Biochemist: The target is a TerB family tellurite resistance protein from a Cyclobacteriaceae bacterium: MEQNTYFDALLYLLRVIVYADGVFDEDEVRAIKDICKQEDVSEEYYGDFVSRTKGFSEKKMYQNGIDMIQECTLDEQLRTFAWLYKIAEVDGKVHVKEVRFLLYSLRHTDIEFAQVEKKAGELPAILV

The starting nanobody is: QVQLQESGGGLVQAGGSLRLSCAASGSTSRIKLTGWYRQAPGKEREFVAGIDLLGGKVYADSVKGRFTISRDNDTVYLQMNSLKPEDTAVYYCAASVSGFTWDEEDFDYWGQGTQVTVSS

Everything said here about binding comes from computed structures, not from measurements.

Numbering sequentially along each chain, what does p.Arg30Pro do in the binder's CDR1?

Structural biologist: Arg30 only grazes the target's loop residue Gly22, and replacing it makes no real predicted difference. Proline rests against target Phe24 while binder Lys32 loses its contact with that ring, so the changes may cancel. The starting design remains the template.

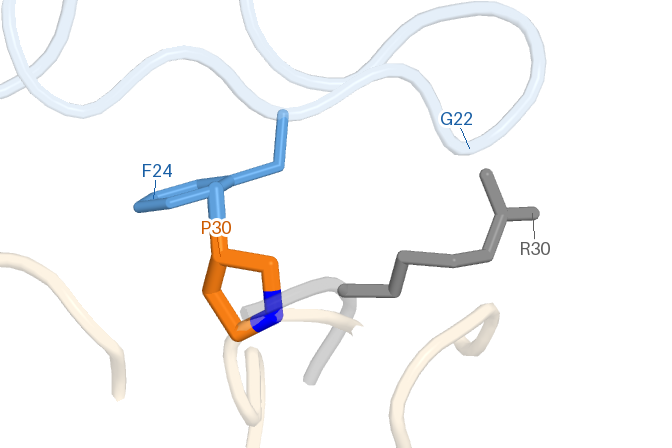
The p.Arg30Pro site near target Gly22 and Phe24, with the old side chain gray, the new one orange and target residues blue. In every panel, a dashed line is a polar contact in that particular model; the discussion ignores those that don't recur across predictions.

Biochemist: What about p.Leu53Lys + p.Asp103Asn?

Structural biologist: Leu53, in CDR2, lies against target Tyr19, Phe24 and Val29, while Asp103, in CDR3, has no lasting partner. The pair brings a predicted gain and becomes the template. Lys53 keeps Phe24 and Val29 and hydrogen-bonds to the Phe24 backbone, and Asn103 brushes target Gly55. Lysine's long stem and polar tip plausibly suit that spot, though neither mutation can be credited alone.

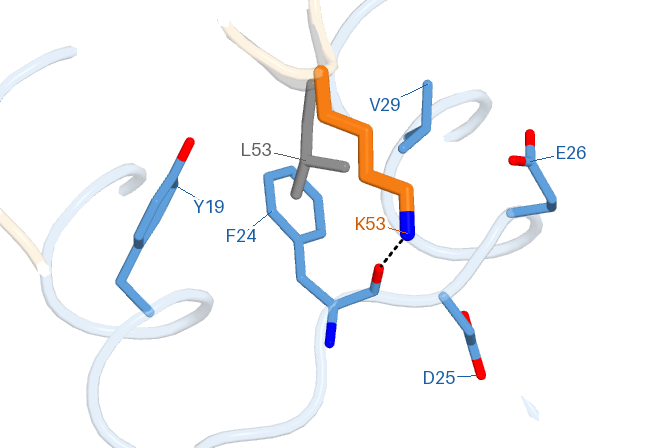
The p.Leu53Lys site with target Tyr19, Phe24, Asp25, Glu26 and Val29.

Biochemist: And next door, p.Leu54Ile?

Structural biologist: The binder's Leu54 nestles among target Phe24, Val29, Ile32 and Tyr46. Here the result is a predicted loss, so leucine stays. Isoleucine gives up Val29 and touches target Lys33 instead, suggesting that branching nearer the backbone fits this hydrophobic patch less well.

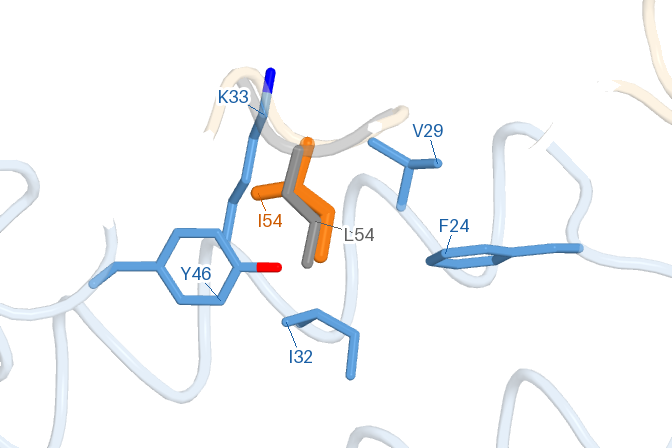
The p.Leu54Ile site with target Phe24, Val29, Ile32, Lys33 and Tyr46.

Biochemist: How does p.Thr101Gly fare in CDR3?

Structural biologist: Thr101 skims target Phe56 and Ser57. Glycine gives a predicted gain and is carried forward. Its backbone hydrogen-bonds to that of Phe56, probably because a flexible residue without a side chain lets the two loops draw close.

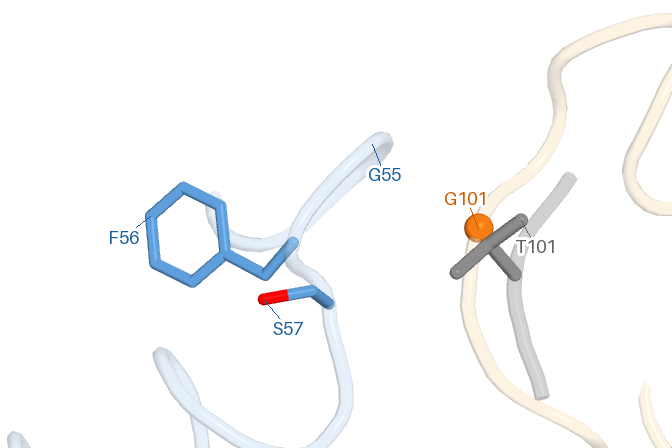
The p.Thr101Gly site with target Gly55, Phe56 and Ser57.

Biochemist: Then p.Gly101Ile, at the same position?

Structural biologist: Gly101 has that backbone bond to target Phe56. A predicted loss follows, and the template keeps glycine. Isoleucine leans on target Ser57, but the bond disappears, as does binder Phe100's contact with Ser57. Its bulk seems to hold the backbones apart.

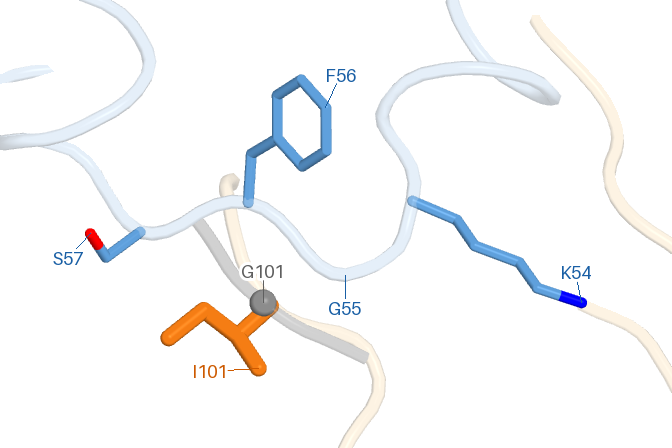
The p.Gly101Ile site with target Lys54, Gly55, Phe56 and Ser57.

Biochemist: What happens on either side, with p.Phe100Met + p.Trp102Phe?

Structural biologist: Phe100 contacts target Val16, Tyr19, Ser57, Glu58 and Met61, and Trp102 lies on target Lys54. Together the mutations yield a predicted gain, making a new template. Met100 retains Tyr19, Glu58 and Met61 and adds a backbone hydrogen bond to target Arg15, while Phe102 only skirts target Val50 and Lys54.

Nearby, binder Gly99 loses its bond to Arg15, Gly101 switches from target Phe56 to Gly55, and Asn103 also bonds to Gly55. Slimmer side chains may let CDR3 resettle, but their separate contributions are unknown.

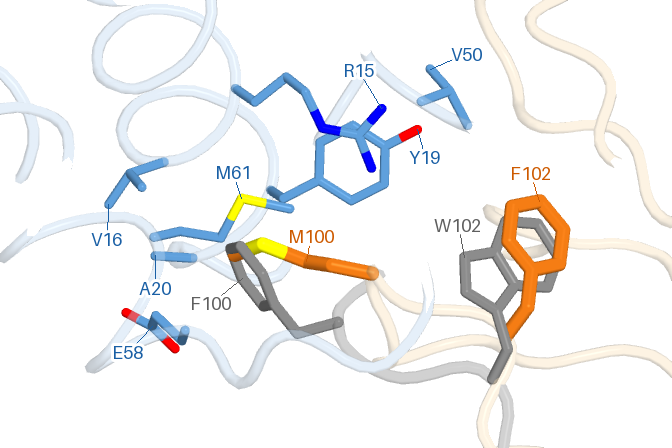
The p.Phe100Met + p.Trp102Phe sites with target Arg15, Val16, Tyr19, Ala20, Val50, Glu58 and Met61.

Biochemist: Next is p.Gly56Asn + p.Gly101Ser.

Structural biologist: Binder Gly56, in CDR2, lightly touches target Tyr46 and Val50, and Gly101 bonds backbone to backbone with target Gly55. The predicted loss is large, and both glycines stay. No reliable binding arrangement emerges. Either position might lack room for a side chain, but the pair cannot tell us which.

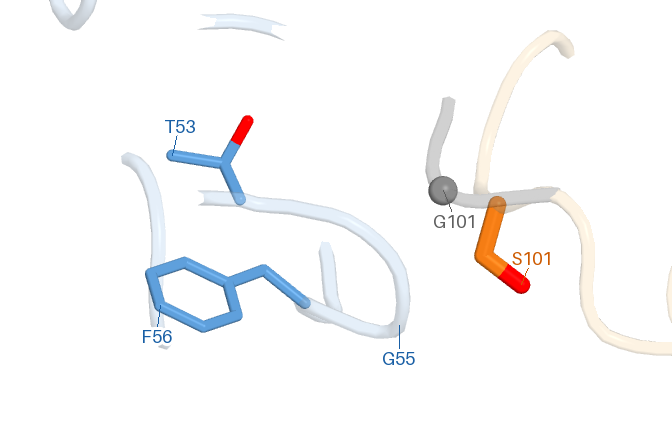
The p.Gly101Ser site, overlaid on the template's pose, with target Thr53, Gly55 and Phe56.

Biochemist: What does p.Asn103Glu do?

Structural biologist: Asn103 sits against target Gly55 and hydrogen-bonds to its backbone. Glutamate causes a large predicted loss and is dropped. It still touches Gly55 and forms a salt bridge with target Lys54, but the backbone bond is gone. Asparagine's amide can donate a hydrogen bond where a carboxylate cannot, which may matter more than an added charge pair.

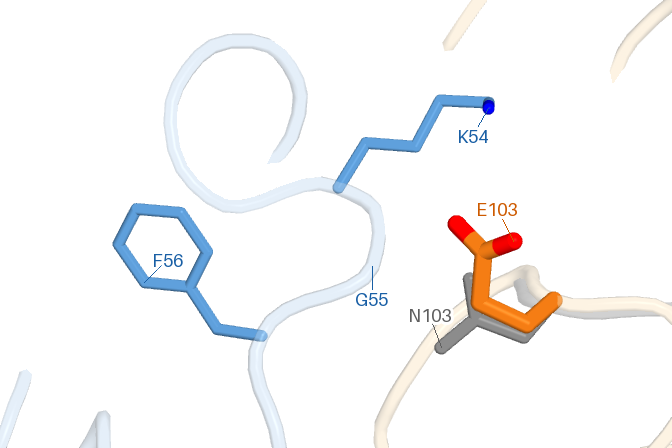
The p.Asn103Glu site with target Lys54, Gly55 and Phe56.

Biochemist: And p.Leu54Phe in CDR2?

Structural biologist: Leucine still meets target Phe24, Val29, Ile32 and Tyr46. Phenylalanine comes out as a large predicted loss, leaving the template unchanged. The complex cannot be modelled with confidence; presumably a rigid ring is the wrong shape for this patch, hydrophobic though it is.

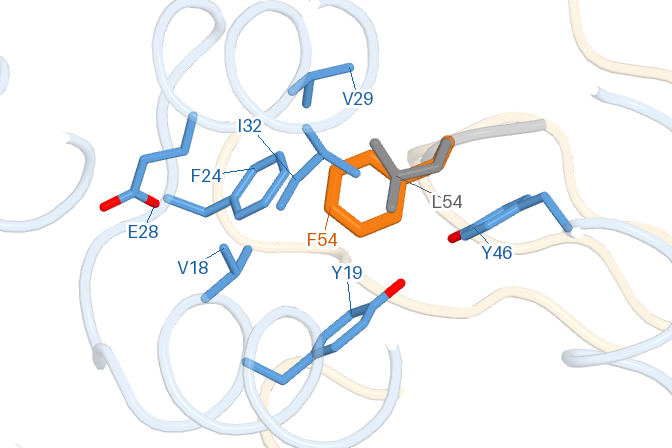
The p.Leu54Phe site with target Val18, Tyr19, Phe24, Glu28, Val29, Ile32 and Tyr46.

Biochemist: How about p.Gly99Thr in CDR3?

Structural biologist: Gly99 makes only glancing contact with target Tyr19. Even so, there is a large predicted loss, and glycine is retained. Threonine grazes target Phe56 instead. Such faint contacts don't explain the result; perhaps the loop needs glycine's backbone freedom.

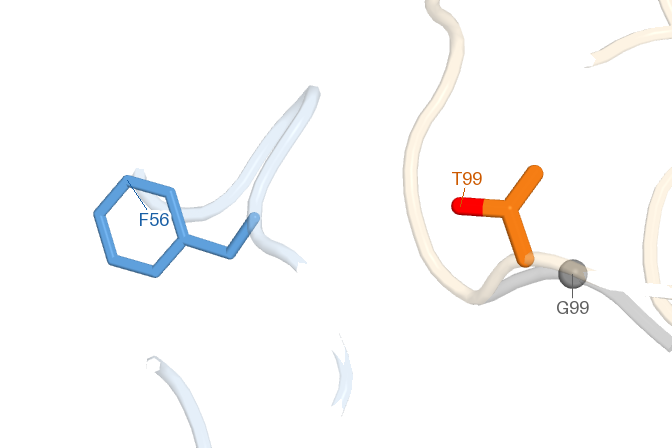
The p.Gly99Thr site with target Phe56.

Biochemist: What comes of p.Asp52Trp in CDR2?

Structural biologist: Asp52 forms a salt bridge with target Arg15, and both hydrogen-bonds to and rests against target Tyr46. Tryptophan produces a large predicted loss and is not kept. The binder finds no dependable position, likely because a bulky, neutral ring replaces a small charge that suits both helical partners.

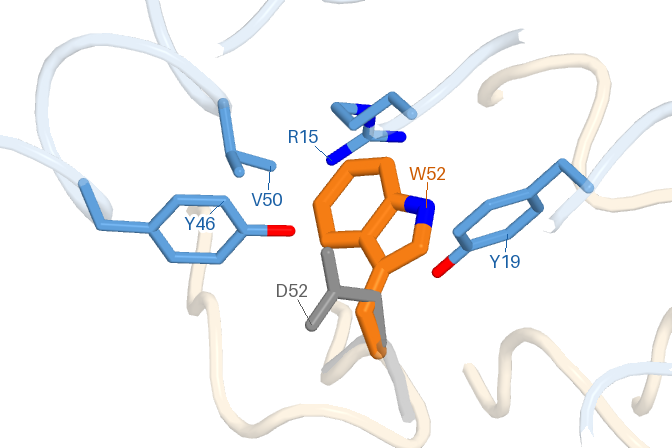
The p.Asp52Trp site, overlaid on the template's pose, with target Arg15, Tyr19, Tyr46 and Val50.

Biochemist: And p.Asp52Tyr + p.Gly101Tyr?

Structural biologist: Asp52 engages target Arg15 and Tyr46, and Gly101 the backbone of target Gly55. This variant shows a large predicted loss, so the template stands. Its placement is uncertain. Either ring could crowd a close polar contact, and the blame cannot be divided from this variant.

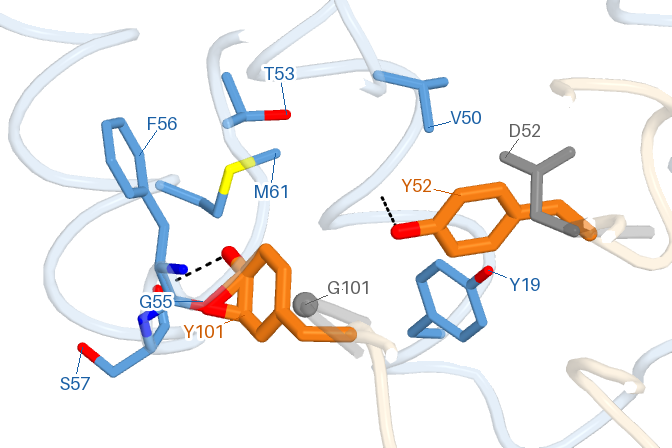
The p.Asp52Tyr + p.Gly101Tyr sites with target Tyr19, Val50, Thr53, Gly55, Phe56, Ser57 and Met61.

Biochemist: What about p.Asp52Phe?

Structural biologist: Again the starting point is aspartate's pairing with target Arg15 and Tyr46. It is another large predicted loss, and aspartate stays. No convincing complex forms, which fits a side chain that offers neither charge nor hydrogen bonding.

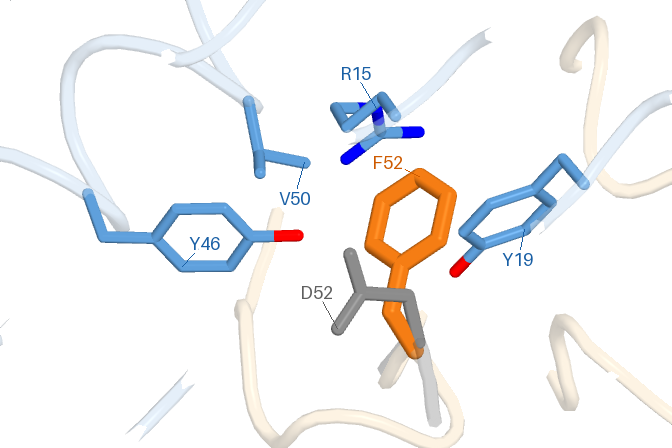
The p.Asp52Phe site, overlaid on the template's pose, with target Arg15, Tyr19, Tyr46 and Val50.

Biochemist: How does p.Leu54Arg compare?

Structural biologist: It replaces the leucine amid target Phe24, Val29, Ile32 and Tyr46. A large predicted loss rules it out. The models give no trustworthy pose, and burying a long, charged side chain there is probably costly.

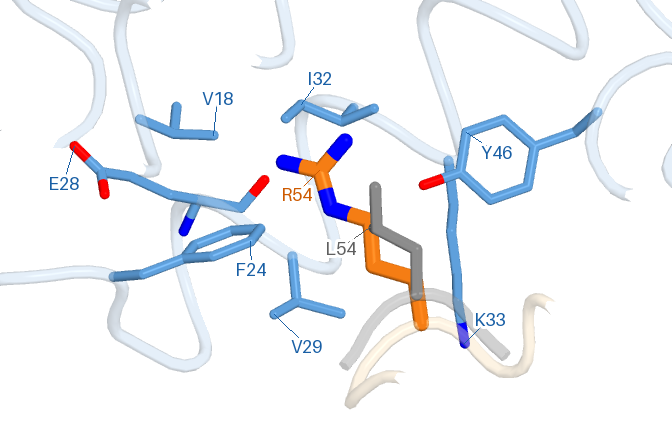
The p.Leu54Arg site, overlaid on the template's pose, with target Val18, Phe24, Glu28, Val29, Ile32, Lys33 and Tyr46.

Biochemist: And p.Asp52Tyr by itself?

Structural biologist: The contacts at stake are still those with target Arg15 and Tyr46. Tyrosine alone gives a large predicted loss and is set aside, with no well-defined pose. Its hydroxyl apparently cannot stand in for the carboxylate. The earlier double-tyrosine variant therefore says little about position 101.

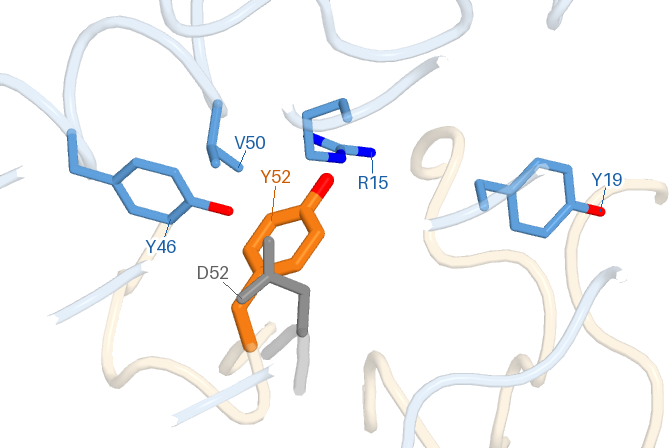
The p.Asp52Tyr site with target Arg15, Tyr19, Tyr46 and Val50.

Biochemist: What does p.Lys32Phe do in CDR1?

Structural biologist: Lys32 lies along target Tyr19 and hydrogen-bonds to the backbone of target Gly22. The swap delivers a predicted gain and becomes the template. Phe32 nestles against target Arg15, Tyr19 and Phe24, whose flat groups plausibly suit a ring.

The surroundings shift too: binder Ser29, Arg30 and Ser98 gain hydrogen bonds to target Phe24, Gly22 and Tyr19, respectively. Meanwhile, binder Lys53 loses its bond to Phe24, and Leu54 no longer touches that residue.

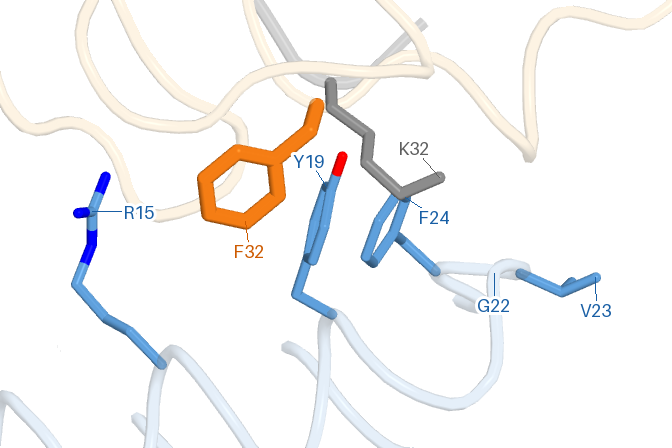
The p.Lys32Phe site with target Arg15, Tyr19, Gly22, Val23 and Phe24.

Biochemist: And p.Leu54Gln on that template?

Structural biologist: Leu54 now contacts target Val29, Ile32 and Tyr46. With glutamine the predicted loss is large, so leucine remains. No credible docking emerges. Glutamine is similar in size but polar, suggesting that this patch needs hydrophobicity as well as shape.

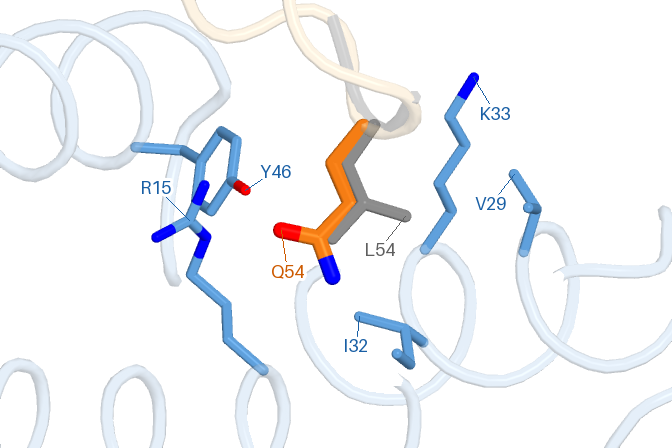
The p.Leu54Gln site, overlaid on the template's pose, with target Arg15, Val29, Ile32, Lys33 and Tyr46.

Biochemist: Which design is best overall?

Structural biologist: The one carrying p.Lys32Phe + p.Leu53Lys + p.Phe100Met + p.Thr101Gly + p.Trp102Phe + p.Asp103Asn. It shows a large predicted gain over the start and has a confidently modelled interface: QVQLQESGGGLVQAGGSLRLSCAASGSTSRIFLTGWYRQAPGKEREFVAGIDKLGGKVYADSVKGRFTISRDNDTVYLQMNSLKPEDTAVYYCAASVSGMGFNEEDFDYWGQGTQVTVSS

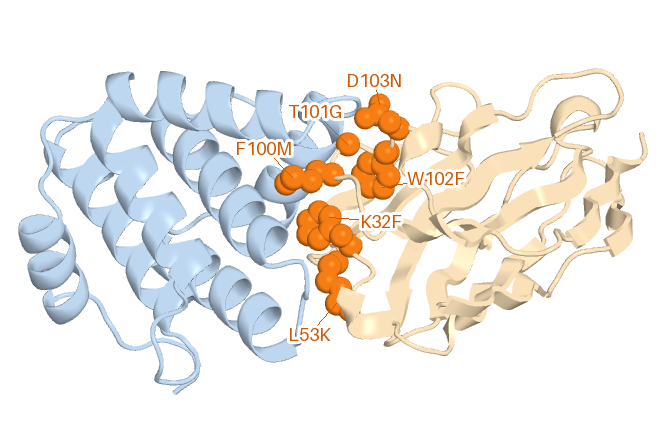
The whole final complex, with the target pale blue, the binder pale orange and side chains that differ from the start as orange spheres.

Biochemist: So what does this target want from a binder?

Structural biologist: The predictions favor an aromatic ring at binder position 32, against target Arg15, Tyr19 and Phe24. In CDR2, they favor aspartate at 52, pairing with target Arg15 and Tyr46, and leucine at 54, fitted to the helical patch of target Val29, Ile32 and Tyr46.

In CDR3, they favor glycines at 99 and 101, whose backbones bond to target Tyr19 and Gly55, and asparagine over glutamate at 103. Between the glycines, Met100 reaches target Arg15, Val16, Tyr19, Glu58 and Met61. Support for Met100 and Phe102, and for Lys53 against target Phe24 and Val29, comes only from paired mutations.

They argue against aromatic rings at binder position 52, against reshaping Leu54 or making it polar or charged, and against branched side chains at 99 and 101. Beside the target's Lys54 to Phe56 loop, close backbone hydrogen bonding appears to be worth more than extra bulk or a new salt bridge.